# Shaping a minibinder against a halobacterial DUF7344 protein

A phenylalanine sits at the heart of this site on the DUF7344 domain-containing protein from Halobacteria, and the first and third helices of a 65-residue minibinder meet around its ring.

Target sequence: MKELQKISLSLNDSFEALSNSRRRRVILLISRSKEPIPASDLAREIAANENQIDPNQVTGKQRSRVYIALIQSHLGLLDGLGVVEFDERAKLVAETDNTQPLANYIELLRRNCNVERGGT

Starting binder: SSEEELIEILRNIAIYKYVMFSDFPPGKRKPVKKELFSLAEILMKSKNEFNREVGRVIKEKAKKL

Predicted starting complex, target first:
Amino acid sequence: MKELQKISLSLNDSFEALSNSRRRRVILLISRSKEPIPASDLAREIAANENQIDPNQVTGKQRSRVYIALIQSHLGLLDGLGVVEFDERAKLVAETDNTQPLANYIELLRRNCNVERGGT
Amino acid sequence: SSEEELIEILRNIAIYKYVMFSDFPPGKRKPVKKELFSLAEILMKSKNEFNREVGRVIKEKAKKL
């Protein structure tokens, strides 16, 4: 039996994935990992970034607030769009063929638009 | 060619402003939303199909901001 595989991502879906700071951070973190990442570790890294502290300084409360948002909303959305693969039982998040292109695009946008902000 | 280079820069600015919209301070959001519509109209006139599609998508999504 042939398996139909669709790995294309529309602009509409790409913009939906990218239009949230936590989802952008998930995409970047997953793109940099050779291994699936536990959702709890993603929550810690995101909480550290939001509070401008080292990940080892993140409190359980700070991490839990991010973790709940990831589990209830963002990871399901990213999985449904094919941006990441979310194993709901293991709470593990892995890359897909779409993860790295979107991560590269996030970096491109920040680099180009920051330069123009600082011009005349 | 230089016109299309400028449109490509404006495309990147429009995408950045849309995807980062919730990161802007509340007081700056109305001007950014207005700018998104102006940028979308410019992009929809581009000779490049990708730029036109970006313009159409941003226009529709900005309505919901």

That ring is target Phe15, contacted by binder Ile15, Tyr18, Val57, Ile58 and Lys61. Binder helix 1 also reaches target Arg24 and Leu109, while helix 3 covers target Leu11. All structures and effects here are computed, and none has been confirmed by experiment. Each round makes its substitutions in the running best, initially the starting binder.

## The two binding helices

Round 1 tries Leu36Met + Phe50Glu, which is predicted to weaken binding. Binder position 36, in helix 2, has no steady target contact with either side chain. In helix 3, Phe50 rests against target Leu11, whereas glutamate only grazes target Met1 and Gln5. Lost hydrophobic cover is a plausible cause, although the two substitutions are not tested separately.

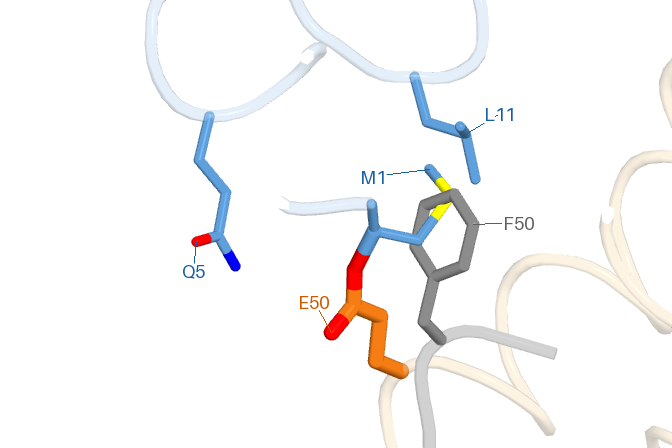
Phe50Glu beside target Met1, Gln5 and Leu11, with the old side chain gray, the new one orange and target residues blue. In every panel, a dashed line is a polar contact in that particular model; the text follows the consensus of the predictions, so the two can differ.

In round 2, Tyr16Met + Met20Glu also weakens predicted binding. Binder position 16 keeps target Leu109 but exchanges Cys113 for Arg110. Position 20 gives up packing against target Arg24 and Arg110 for salt bridges to Arg110 and Arg117. The charges match, yet exposed salt bridges may repay little of the cost of shedding water and losing packing. Either substitution could be responsible.

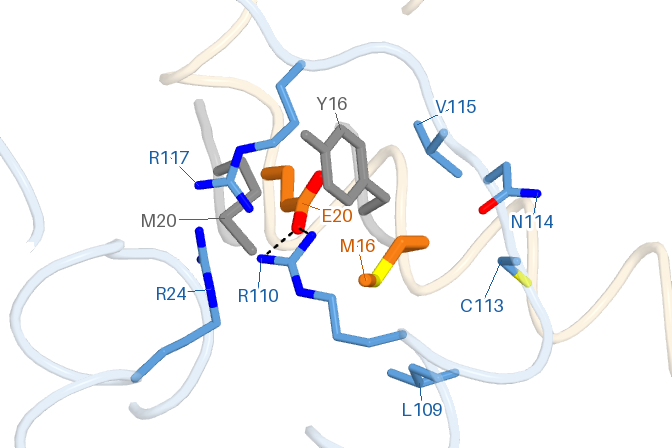
Tyr16Met + Met20Glu among target Arg24, Leu109, Arg110, Cys113 and Arg117.

## Around target Phe15

Round 3 makes Ile58Phe in helix 3, and predicted binding weakens sharply. Both side chains contact target Phe15, so the contacts alone do not explain the drop. Perhaps the larger, rigid ring fits poorly in a space that suits isoleucine.

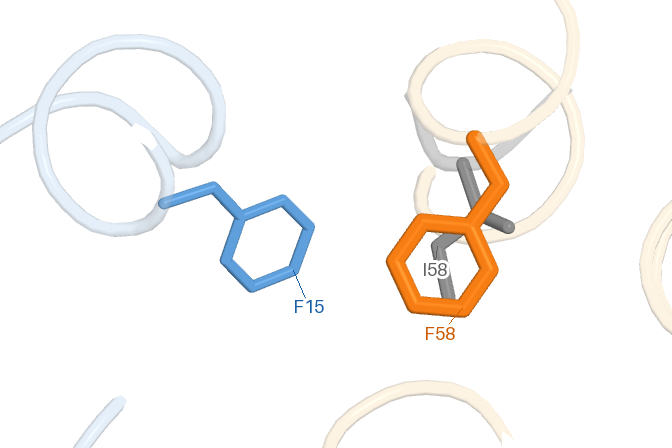
Ile58Phe next to target Phe15.

Val19Leu, in round 4, leaves predicted binding about the same, so valine stays. Leucine retains the contact with target Leu18 and adds target Phe15 and Ser19. The hydrogen bond to target Arg24 comes from the binder's backbone and survives the swap. Touching more of the target brings no evident benefit here.

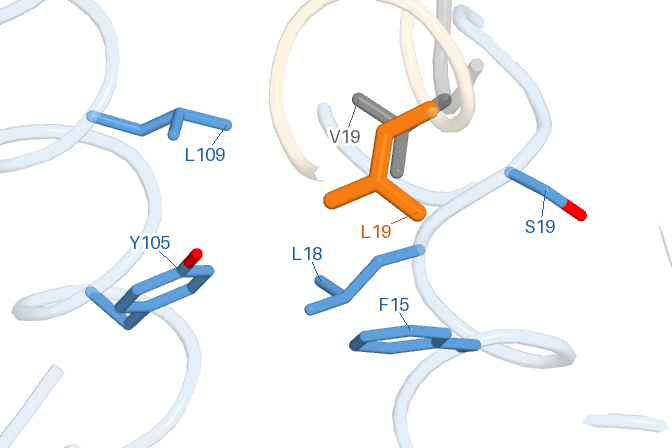
Val19Leu with target Phe15, Leu18, Ser19, Tyr105 and Leu109.

Round 5 tests Tyr18Arg, which is predicted to weaken binding greatly. The tyrosine in helix 1 lies against target Phe15 and Ser19; with arginine, the binder cannot be placed on the target with confidence. A flexible, charged side chain is probably a poor replacement for a flat ring on this patch.

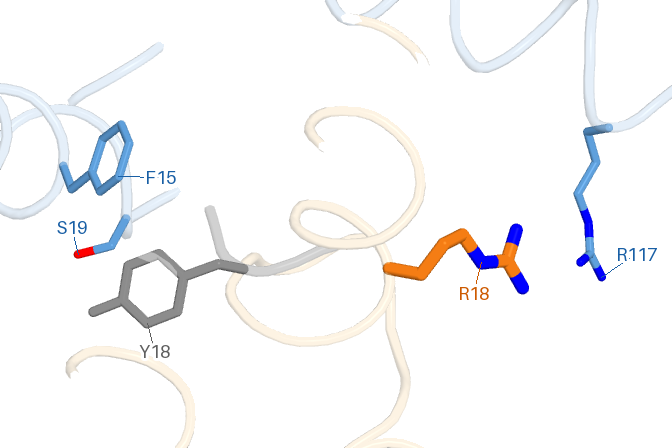
Tyr18Arg laid onto the earlier design's pose, near target Phe15, Ser19 and Arg117.

## Helix 1 along target Leu109

With Asn12Glu in round 6, predicted binding is essentially unchanged, and the substitution is dropped. The asparagine only brushes target Leu109 and Cys113, while glutamate leans on target Met1. Target Leu109 also switches partners, from binder Ile15 to Val19. This looks like a reshuffling of contacts with no net gain.

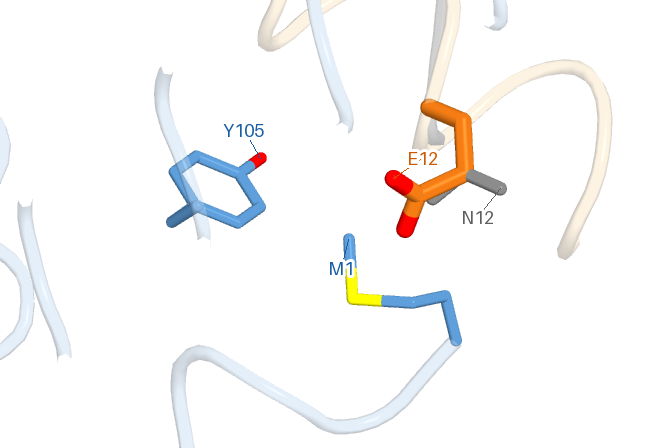
Asn12Glu with target Met1 and Tyr105, the old binder laid onto the new pose.

Round 7 makes Met20Phe, which is predicted to strengthen binding and becomes the running best. Phenylalanine keeps the methionine's contacts with target Arg24 and Arg110 and adds target Leu109, which binder Val19 now touches too. Arginine offers a hydrocarbon stem and a flat charged head, both good partners for an aromatic ring. That may be why a ring suits this spot, where the glutamate-bearing variant of round 2 fares worse.

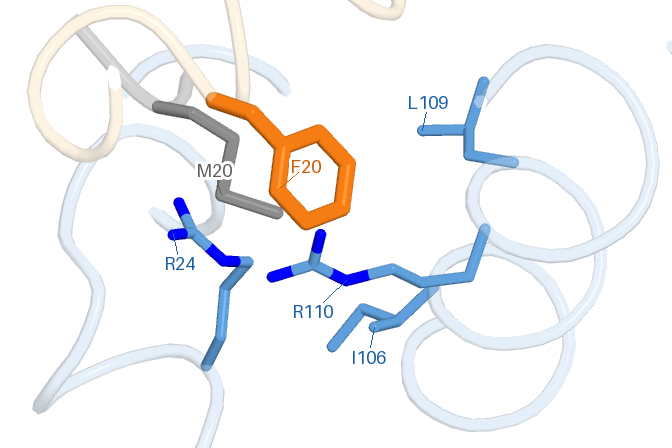
Met20Phe among target Arg24, Ile106, Leu109 and Arg110.

Round 8 combines Asn12Ser + Tyr16Lys, with little effect on predicted binding, and neither is kept. Binder position 12 goes from glancing contacts to no steady ones. Tyr16 meets target Leu109, Cys113 and Asn114, hydrogen bonding to the last; lysine instead lies against target Asn112 and bonds to its backbone. One set of edge contacts seems to stand in for another.

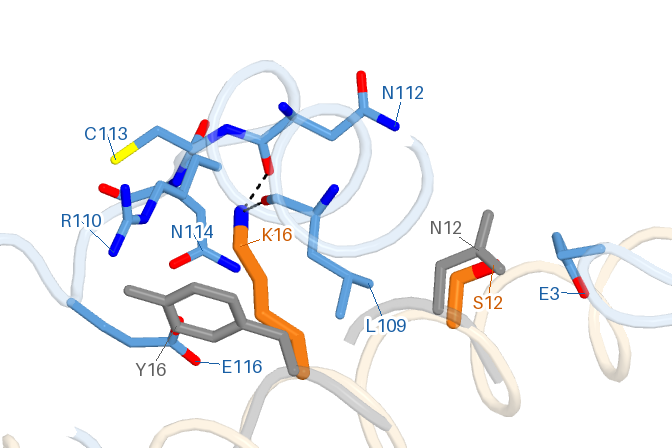
Asn12Ser + Tyr16Lys near target Leu109, Asn112, Cys113 and Asn114.

## The polar patch at target Arg24

Ser22Asp, in round 9, strengthens predicted binding and joins Phe20 in the running best. Serine hardly reaches target Ser19, Asn20 and Ser21. Aspartate settles against target Asn20 and Ser21, hydrogen bonds to both the backbone and side chain of Ser21, and forms a salt bridge with target Arg24. A target helix begins here, and helix starts expose backbone NH groups, so a short carboxylate likely finds donors and a positive charge ready for it.

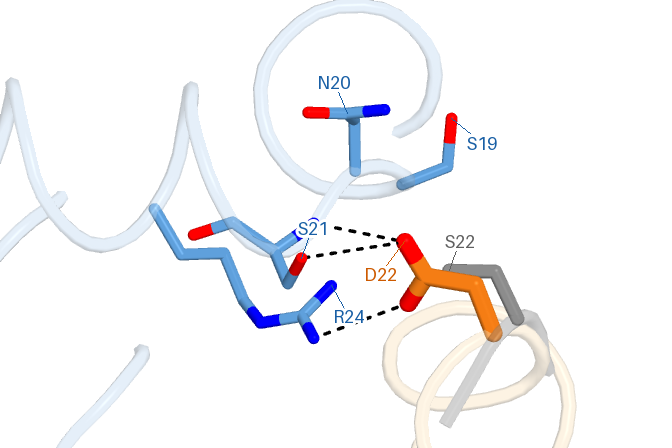
Ser22Asp beside target Ser19, Asn20, Ser21 and Arg24.

Round 10 tries Asp23Gln, and predicted binding holds about level. The aspartate's salt bridge to target Arg24 gives way to faint contact with target Ser21 and Arg24. That bridge appears dispensable, possibly because binder Asp22 already pairs with the same arginine. The running best keeps Asp23.

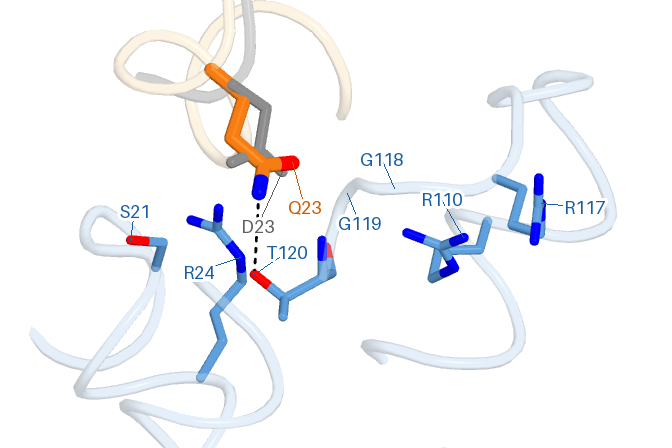
Asp23Gln with target Ser21, Arg24, Arg110 and Arg117.

In round 11, Asp23Phe + Val54Asn is predicted to weaken binding severely. Binder Asp23 pairs with target Arg24 and Val54 covers target Leu11 beforehand, but the variant has no reliable modelled arrangement. Since round 10 tolerates losing the bridge, suspicion falls on a polar asparagine in a hydrophobic contact, though the bulky ring at position 23 could also be at fault.

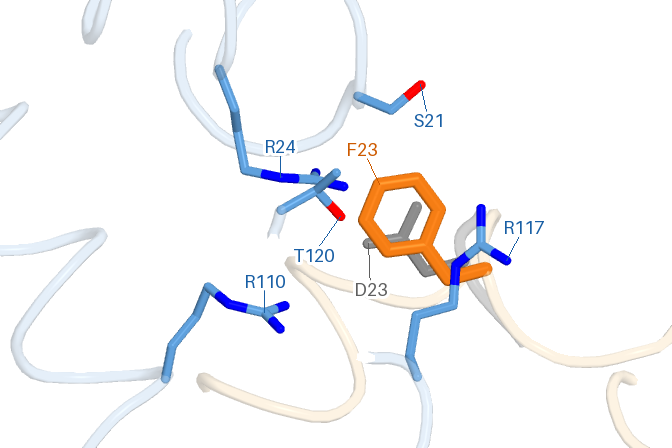
Asp23Phe laid onto the earlier design's pose, near target Ser21, Arg24 and Arg110.

## The hydrophobic core and its rim

Round 12 makes Lys61Tyr, and predicted binding becomes much weaker. This helix 3 lysine lies against target Asn12 and Phe15, hydrogen bonds to that asparagine and forms a salt bridge with target Glu16. Tyrosine merely skims target Asn12 and Glu16, while binder Tyr16 picks up target Asn114 elsewhere. Lysine probably fits because it offers a nonpolar stem to the ring and a charged tip to the polar rim.

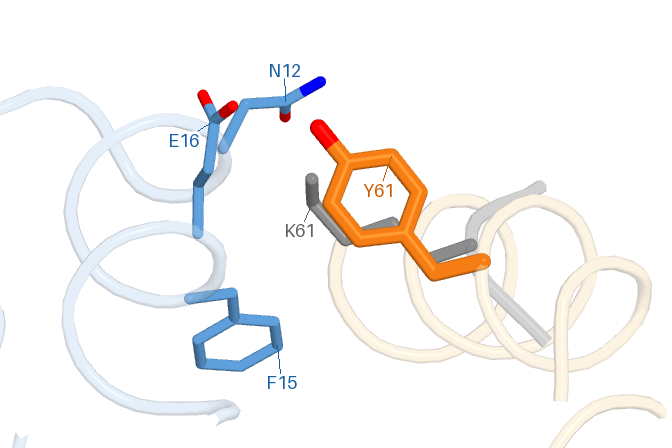
Lys61Tyr beside target Asn12, Phe15 and Glu16.

Ile15Arg + Asp22Glu, in round 13, is predicted to weaken binding drastically. Binder Ile15 nestles among target Phe15, Tyr105 and Leu109, and Asp22 holds target Ser21 and Arg24; the variant's placement is too uncertain to read contacts from. Burying a charge at position 15 is likely costly, and glutamate may be too long for the aspartate's hydrogen bonds, but their shares cannot be separated.

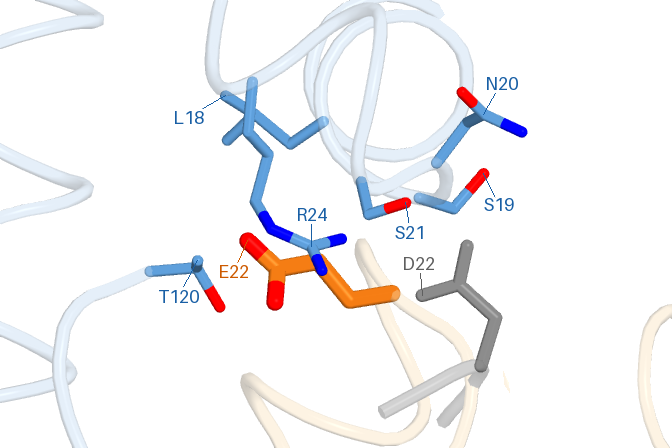
Asp22Glu laid onto the earlier design's pose, with target Asn20, Ser21 and Arg24.

Round 14 tests Tyr16Ile, which makes no appreciable difference to predicted binding and is not carried forward. Tyrosine at this stage touches target Leu109, Cys113 and Val115; isoleucine touches target Asn112 and Cys113. Elsewhere, binder Val57 gains target Asn12, while binder Ile15 and Val54 lose target Tyr105 and Leu11, respectively. Position 16 apparently does not need a ring.

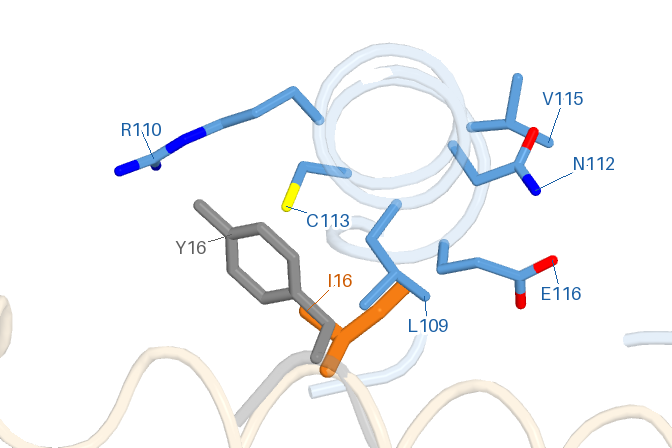
Tyr16Ile near target Leu109, Asn112, Cys113 and Val115.

With Val54Tyr in round 15, binding is predicted to weaken. Tyrosine keeps the valine's contact with target Leu11 and extends to target Phe15, which binder Val19 also gains. Those added contacts do not account for the loss. A large side chain with a polar tip may simply sit less comfortably here than compact valine.

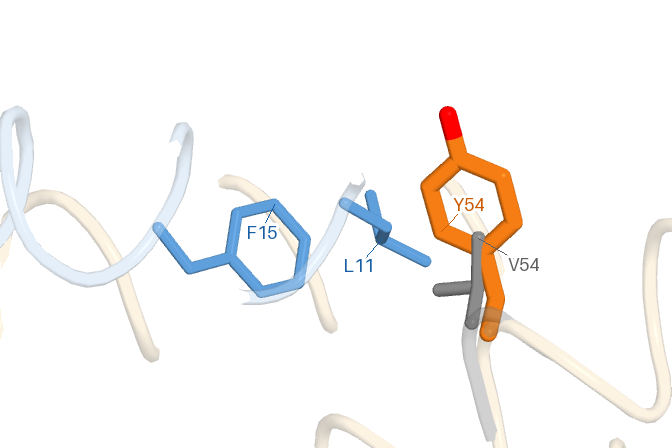
Val54Tyr with target Leu11 and Phe15.

Tyr16Val, in round 16, leaves predicted binding roughly where it is, so the running best stands. Of the tyrosine's partners, valine keeps only target Cys113. Binder Phe50 gains target Gln5, and binder Ile15 loses target Tyr105. Tolerance of so small a replacement again suggests that position 16 contributes little.

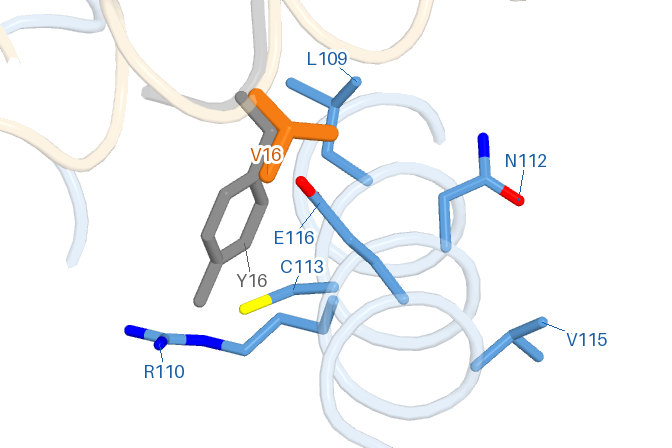
Tyr16Val near target Leu109, Asn112, Cys113 and Val115.

Round 17 tries Val19Phe, which weakens predicted binding by a wide margin. The ring keeps target Leu18 and Leu109 and adds target Phe15, Ser19 and Tyr105, with the backbone bond to target Arg24 intact. However, binder Phe20 loses target Leu109, and Asp22 loses both target Asn20 and its bond to the Ser21 backbone. There seems to be room for leucine, as round 4 shows, whereas phenylalanine displaces useful neighbours.

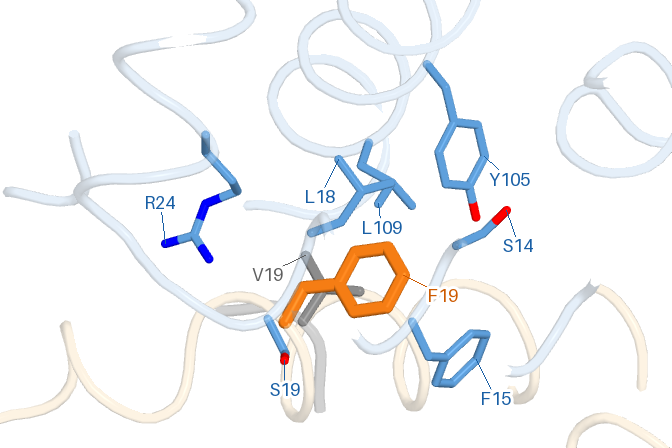
Val19Phe among target Phe15, Leu18, Ser19, Arg24, Tyr105 and Leu109.

Round 18 combines Tyr16Lys + Tyr18Phe, which is predicted to strengthen binding, and both are kept. Lysine retains target Leu109 and Cys113 and trades Val115 for Asn112. Phe18 meets target Phe15 and Ser19 just as tyrosine does, and binder Lys61 adds packing against target Glu16. Removing the hydroxyl at position 18 may make the ring easier to bury, which would fit the neutral result with Lys16 in round 8. Still, neither substitution is tested alone, so the credit belongs to the pair.

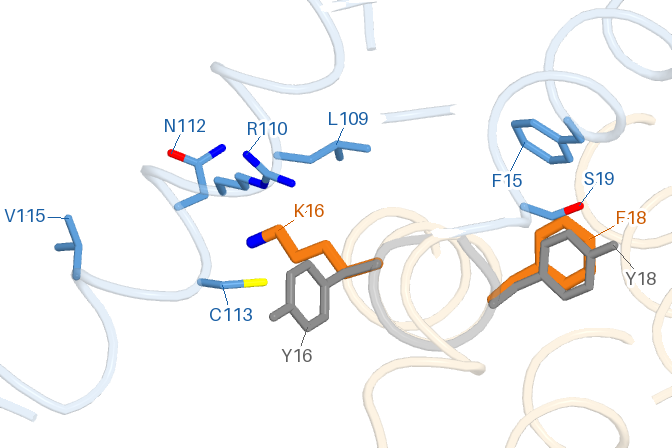
Tyr16Lys + Tyr18Phe with target Phe15, Ser19, Leu109, Asn112 and Cys113.

## The whole interface

The overall best design carries Tyr16Lys + Tyr18Phe + Met20Phe + Ser22Asp. It is predicted to bind far more strongly than the starting binder, and its interface is modelled with confidence.

Final binder: SSEEELIEILRNIAIKKFVFFDDFPPGKRKPVKKELFSLAEILMKSKNEFNREVGRVIKEKAKKL

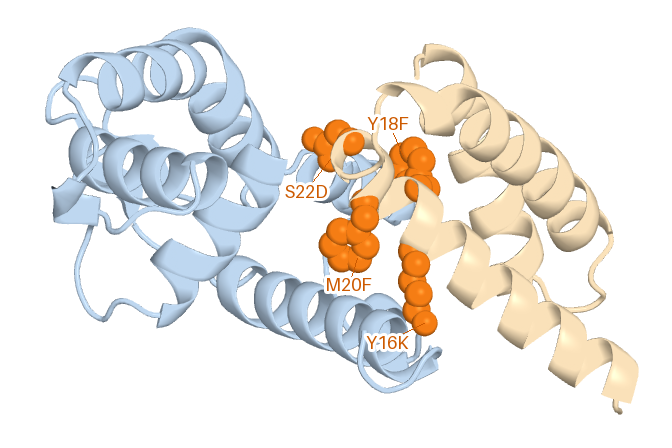
The final complex, with the target pale blue, the binder pale orange and side chains that differ from the start as orange spheres.

The predictions favor a closely fitted hydrophobic core over target Leu11, Phe15, Leu18 and Leu109. On the binder, that means aliphatic side chains at positions 15, 19, 54, 57 and 58, an aromatic ring at 18, and another at 20 to lie against target Arg24, Leu109 and Arg110.

At the rim, they favor aspartate at binder position 22 for target Ser21 and Arg24, and lysine at 61 for target Asn12 and Glu16. Binder positions 12 and 16 are more forgiving, and 23 accepts glutamine.

They disfavor aromatic bulk at binder positions 19, 54, 58 and 61, and arginine at 18. Less certainly, because the evidence comes from paired substitutions, they also disfavor charged or polar side chains at 15, 20, 50 and 54. On this target, a side chain that fits without disturbing its neighbours is expected to do more than one that simply reaches further.